# A nanobody against an Acinetobacter DUF7668 protein

The surface this nanobody covers is a helix, the loop that follows it and parts of the neighbouring loops, where exposed aromatic rings sit among acidic side chains. It belongs to a DUF7668 domain-containing protein from Acinetobacter. All structures and binding outcomes here are computer predictions, not measurements.

Target sequence: MNDNLKSLYDEGPQAIPSIWRNTIFEIVEACKNYDIGSYNQIKGIVSIDTDNFEEIISDINTYGEFLISLPDQTWESSQCIWKGDSCWHVFIDLFTISEGKSDLILFLTVEIDKNNSFSFNVNNFYVP

Starting nanobody: QVQLQESGGGLVQAGGSLRLSCVASGRTLSTEKIVWFRQAPGKERKFVAAILEDLTPYAESVKGRFTISRDNAKNTVHLQMNSLKPEDTAVYYCHSRDSDTKEHYWGKGTQVTVSS

In silico complex, binder last:
Amino acid sequence: MNDNLKSLYDEGPQAIPSIWRNTIFEIVEACKNYDIGSYNQIKGIVSIDTDNFEEIISDINTYGEFLISLPDQTWESSQCIWKGDSCWHVFIDLFTISEGKSDLILFLTVEIDKNNSFSFNVNNFYVP
Amino acid sequence: QVQLQESGGGLVQAGGSLRLSCVASGRTLSTEKIVWFRQAPGKERKFVAAILEDLTPYAESVKGRFTISRDNAKNTVHLQMNSLKPEDTAVYYCHSRDSDTKEHYWGKGTQVTVSS
């Protein structure tokens, strides 16, 4: 029941709140499947054009492994950090066919508007 | 010592075709993901196509025109490029990552130039 909404504004890393998890799963599925159409239909997504989506896909493919669907294990280690100005930085541990848990991280930004609606913007895929 | 080498680039008129090859020495490609990237002058390197077993994803800009395939007997991956457009002009690189060592291997690239 309680999804840690109060702790989202605390300093330092927090667990990913349950209310973001389905949206993040859908983001990873669309990127895993190279599917910009599905990506741009995700509720709360900041829309992406073809050129920027191809940059995301290029980052994933530079890592050199194929992603798998996010397993529930990711929620044990993935983190978000309140940055002020209605904004969180979100870091999602990703999983690949050959590795299981990988070094590859999804970095995205979540913002909240005055109506308490969340928007999700993918920044990049990278290895820390 | 692992090396990747691309070949098959060249100058071609729009609407034409080219077939690129990526040959590996020092490792077997049959169990590894092989990725083709391209880089136009002044632009960032962009994904084109990849192959791992029967998985062959493509960038949206090349779907239906390019086909990636593997010849395990020759330890070679091919990129068949049909219906070429001037915007396909780039240096094409093949890439592999060793899943055990995590090392990345890049070829030196092959130039594709598509004239209108």

Numbering is sequential along each chain and follows no antibody scheme. Changes are always in the nanobody, and each variant is compared with the parent, the best design so far.

## CDR1 and CDR2 around target F66

What does E53L+L55R do? Both positions are in CDR2, where E53 has no stable partner and L55 rests on target F66.

The variant is less likely to bind, by the model, and is dropped. It has no reliable bound position, so there are no new contacts to explain the loss.

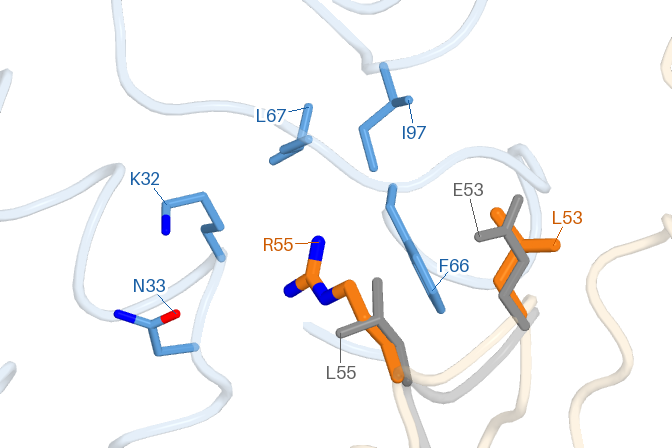
E53L+L55R near target K32, F66, L67 and I97, with old side chains gray, new ones orange and target residues blue. Dashes in these pictures mark polar contacts in a single prediction; a bond that most other predictions lack is treated as absent in the text.

How does K33A+L52Q fare? K33, in CDR1, lies along target G64, E65 and F66 and hydrogen bonds to N61 and the E65 backbone. L52, in CDR2, touches target F66.

The modelled interaction gets much weaker, and the starting design remains the parent. Again no dependable complex emerges, and the loss cannot be assigned to either change.

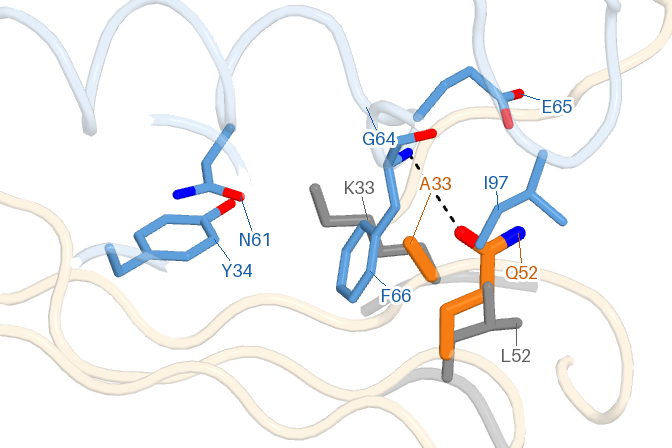
K33A+L52Q beside target N61, G64, E65 and F66.

What happens with E32V+L52Q? E32, in CDR1, makes no lasting contact, while L52 leans on target F66.

This pair is computed to be favorable and becomes the parent. Q52 keeps the F66 contact and V32 gains none, so the contacts leave the improvement unexplained. Removing a negative charge near an acidic target may help. Glutamine at 52 is evidently tolerated with K33 present.

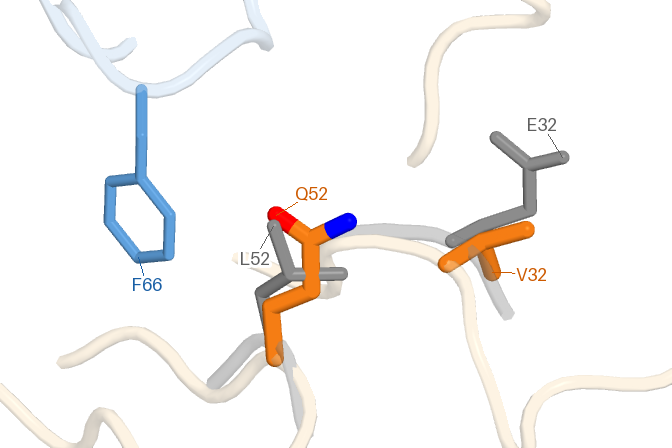
E32V+L52Q, shown with target F66.

What is the effect of A50G+Q52R? Both CDR2 residues sit against the ring of target F66.

The modelled interaction weakens, so the parent stays. R52 keeps touching F66 and forms a salt bridge with target E65, but G50 loses its contact. Alanine's methyl group may be worth more than the new charge pair, or arginine may fit poorly here.

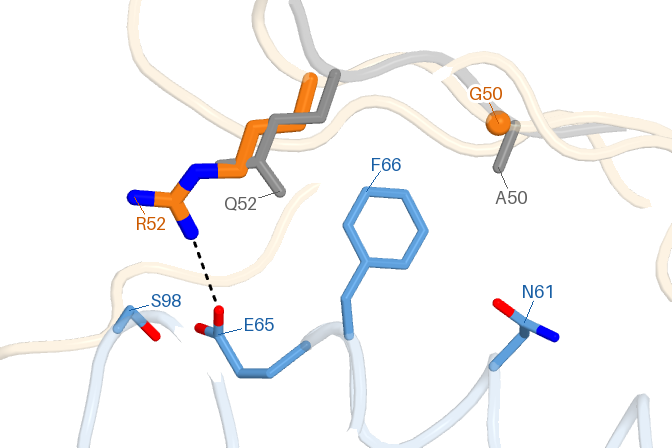
A50G+Q52R near target N61, E65, F66 and S98.

Where does L55R+P57G lead? In CDR2, L55 contacts target F66, and P57 contacts both Y34 and F66.

By the model, this variant is more likely to bind, and both changes carry forward. R55 still lies on F66 and hydrogen bonds to the backbones of target K32 and L67, despite K32's nearby positive charge. G57 only grazes the two rings, while the nanobody's K63 gains a hydrogen bond to the target Y34 backbone.

Arginine offers a greasy stem and a hydrogen-bonding tip, and glycine may let the loop settle to use both. L55R had a different partner and parent in the first variant, so its setting seems to matter.

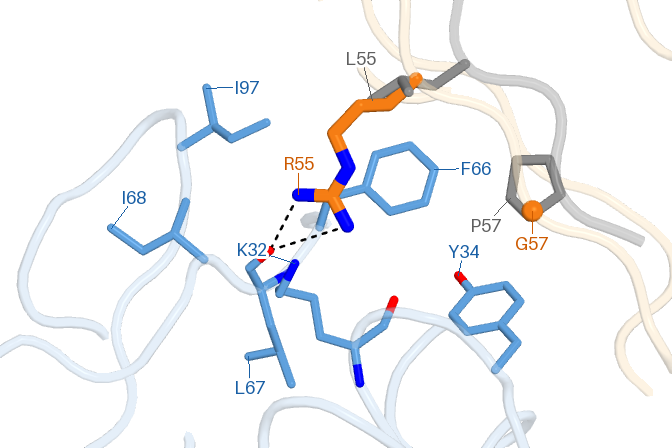
L55R+P57G among target K32, Y34, F66 and L67.

## CDR3 and the flank of CDR2

How does H95S+S99P compare with the parent? In CDR3, H95 brushes target N61, T62 and G64, and S99 brushes E65, S98 and E99.

The modelled interaction is essentially unchanged, and the parent is kept. S95 loses touch, while P99 settles against target S98. Elsewhere, the nanobody's E60 meets target E54 and its H104 trades contact with the Y63 ring for a backbone hydrogen bond. Its F37 leaves target T62, and F47 loses a hydrogen bond to S58. These gains and losses plausibly cancel.

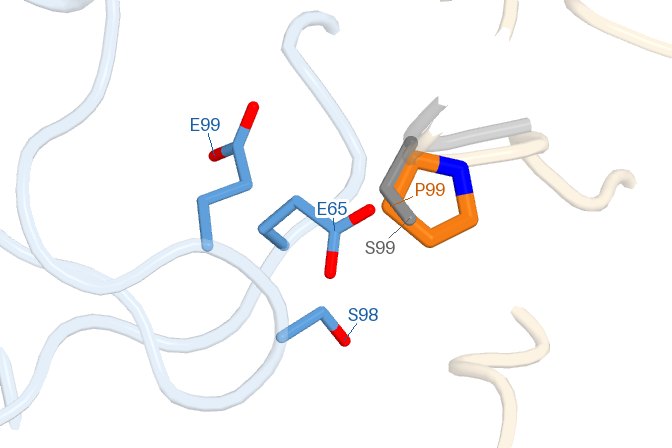
S99P beside target E65, S98 and E99.

What comes of Y58E+H104Q? Y58, in CDR2, only skims target Y34. H104, in CDR3, lies against target Y63 and hydrogen bonds to the T62 backbone.

The pair is computed to be unfavorable and is set aside. Q104 preserves the hydrogen bond but loses the Y63 contact, which histidine's flat ring may serve better. E58 still skims Y34, though its negative charge or the missing ring could also be costly.

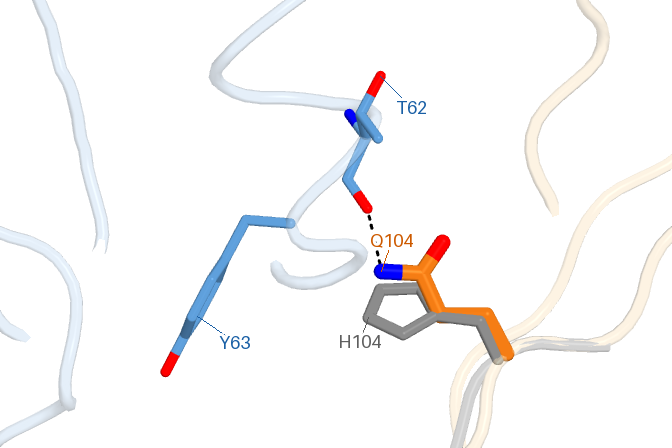
H104Q next to target T62 and Y63.

What about R55Q+Y58R? R55 covers target F66 and bonds to the K32 and L67 backbones, while Y58 makes slight contact with Y34.

This variant is less likely to bind, by the model, and the parent stands. Q55 stays on F66 without the backbone hydrogen bonds, perhaps because glutamine is too short. R58 touches Y34 as lightly as tyrosine did. The lost bonds are a likely cause, although position 58 may share the blame.

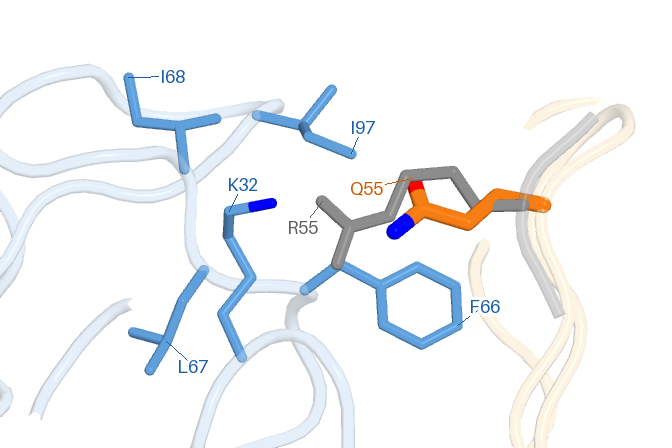
R55Q with target K32, F66, L67 and I97.

How does Y58E+K102Y turn out? Y58 lies at the edge of target Y34, and K102, in CDR3, forms a salt bridge with target D103 in this parent.

The modelled interaction gets weaker, and neither change is kept. E58 remains marginal, and Y102 merely grazes target E99. The nanobody's Q52 gains a hydrogen bond to target E65, apparently too little to compensate. A neutral ring cannot replace lysine's charge in this acidic patch, but Y58E, now in two weaker variants, is also suspect.

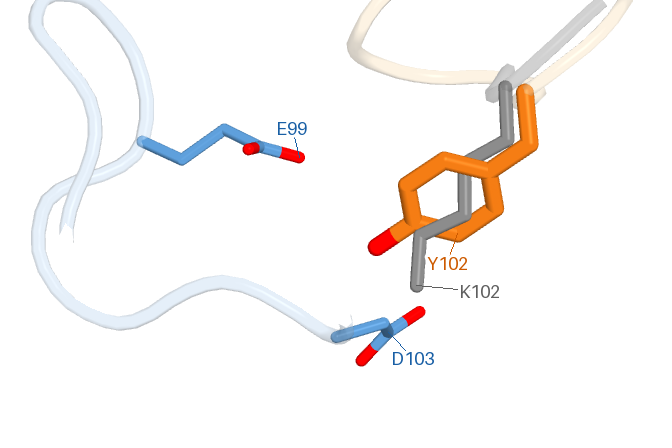
K102Y near target E99 and D103.

## CDR1 and the rim of the interface

What does K33A+E53L do to the current parent? K33 spans target G64 to F66, hydrogen bonding to N61 and the E65 backbone. E53 has no steady partner.

The variant is far more likely to bind, by the model, and becomes the parent. A33 touches only target F66, and L53 lightly meets I97. The nanobody's Q52 gains a hydrogen bond to the F66 backbone, while F47 loses its bond to target S58.

Trimming the lysine may give Q52 room, and leucine may suit the nonpolar I97 better than glutamate does. Neither change is isolated, and both appeared in weaker variants before CDR2 carried Q52, R55 and G57 together. Any benefit therefore seems to depend on the surrounding residues.

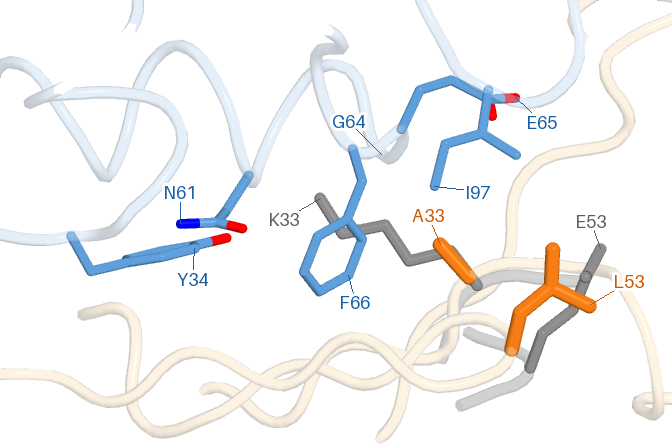
K33A+E53L with target N61, E65, F66 and I97.

What follows from T31D+D100A? T31, in CDR1, just reaches target S98, and D100, in CDR3, has no stable contact.

The pair is computed to be neutral, so the parent remains. D31 is as peripheral as threonine was, and A100 finds no partner. Both positions probably lie too far out to matter much.

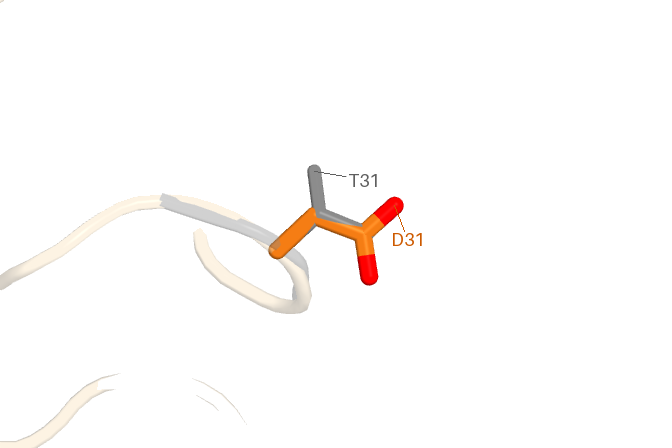
T31D, with no target residue close enough to be drawn.

And D100A+E103I? Neither of these acidic CDR3 residues holds a contact with the target.

By the model, binding is about as likely as before, and the parent is retained. A100 and I103 also stay clear of the target. Removing negative charge is thus no general recipe, even against an acidic protein.

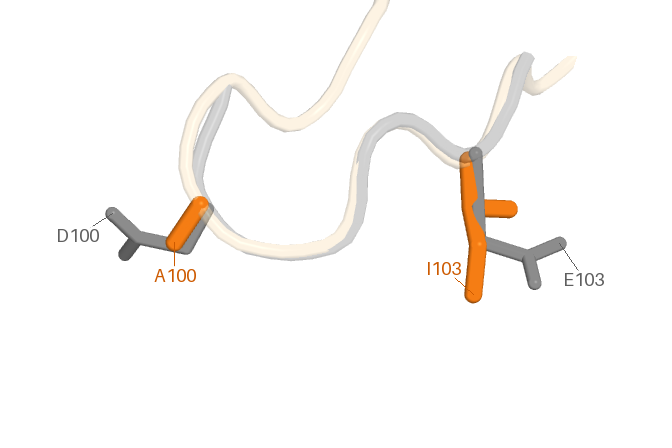
D100A+E103I, with no target residue near enough to show.

## CDR2 between target Y34 and I97

How does G57S+Y58L perform? G57 brushes target Y34 and F66, and Y58 brushes Y34.

The modelled interaction weakens, and the variant is discarded. S57 presses on both rings, while L58 loses contact. The nanobody's R55 and S99 gain contacts with target I97 and E99 respectively, but its V35 leaves target N61 and its F47 leaves I57 and S58. Even a small side chain at 57 may lever the nanobody away from the helix.

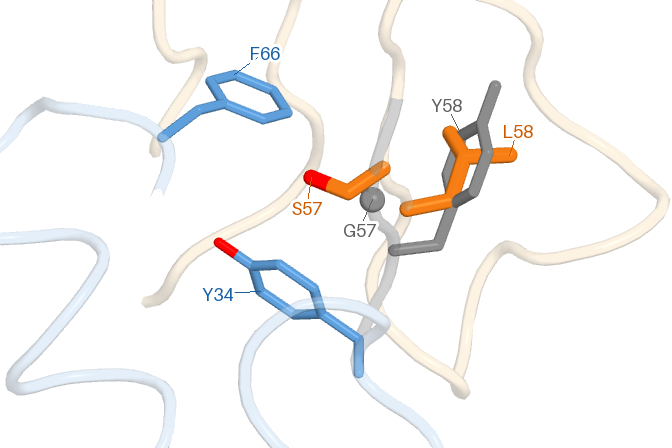
G57S+Y58L beside target Y34 and F66.

What results from Q52H+G57S? Q52 now lies against target F66 and I97 and hydrogen bonds to S98 and the F66 backbone. G57 sits lightly by Y34 and F66.

This pair is computed to be strongly unfavorable and is not kept. H52 still touches F66 and I97 but makes neither hydrogen bond, and S57 rests on Y34. The nanobody's V35 and F47 lose the same helix contacts as before, which points to the shared G57S. Histidine's rigid ring, unable to mimic glutamine's amide here, probably deepens the loss.

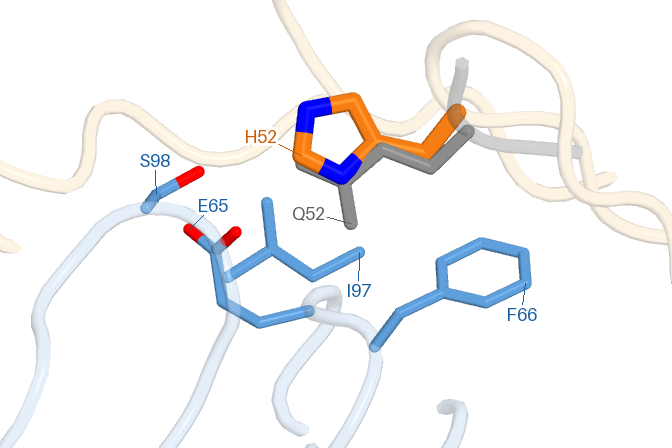
Q52H among target E65, F66, I97 and S98.

What does L53W+R55W bring? L53 grazes target I97, while R55 lies against K32 and F66 and bonds to the K32 and L67 backbones.

The variant is much less likely to bind, by the model, and the parent holds. No trustworthy complex is predicted, so any reason is tentative. Two bulky rings may crowd the loop, and tryptophan is unlikely to reproduce arginine's hydrogen bonds.

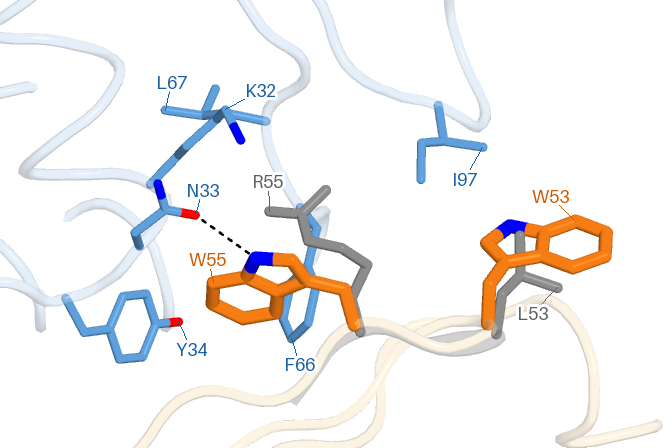
L53W+R55W near target K32, F66, L67 and I97.

## What this target wants

The best design carries E32V+K33A+L52Q+E53L+L55R+P57G. It is far more likely to bind than the start, by the model, and its interface is predicted with confidence.

Final nanobody: QVQLQESGGGLVQAGGSLRLSCVASGRTLSTVAIVWFRQAPGKERKFVAAIQLDRTGYAESVKGRFTISRDNAKNTVHLQMNSLKPEDTAVYYCHSRDSDTKEHYWGKGTQVTVSS

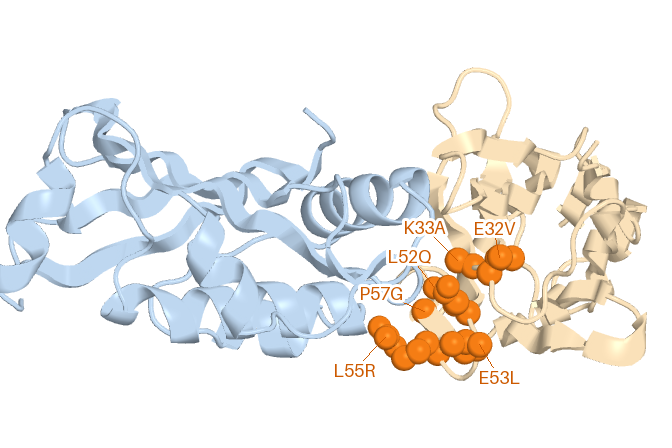
The final complex, with the target pale blue, the nanobody pale orange and the side chains that differ from the start as orange spheres.

The predictions favor surrounding target F66 with small side chains at nanobody positions 33 and 50 and long, hydrogen-bonding ones at 52 and 55. Q52 and R55 both touch the ring while bonding to nearby backbone. Leucine at 53 and glycine at 57 belong to this arrangement, whose parts seem to work in combination.

Along the target helix, the favored design keeps nonpolar residues: V35 and F37 on target N61, and F47 on I57, S58, N61 and nearby Y34. In CDR3, it pairs positive R97 with target E65 and E99, and K102 with E99 and D103, while H104 lays its ring against target Y63. F37, F47, V35 and R97 are never varied, so their importance is inferred from contacts alone.

Nanobody positions 31, 100 and 103 appear tolerant. The predictions argue against serine at 57, paired tryptophans at 53 and 55, and giving up the hydrogen bonds of Q52 or R55. They also favor keeping Y58, since every variant that replaces it is computed to be weaker, though always alongside another change.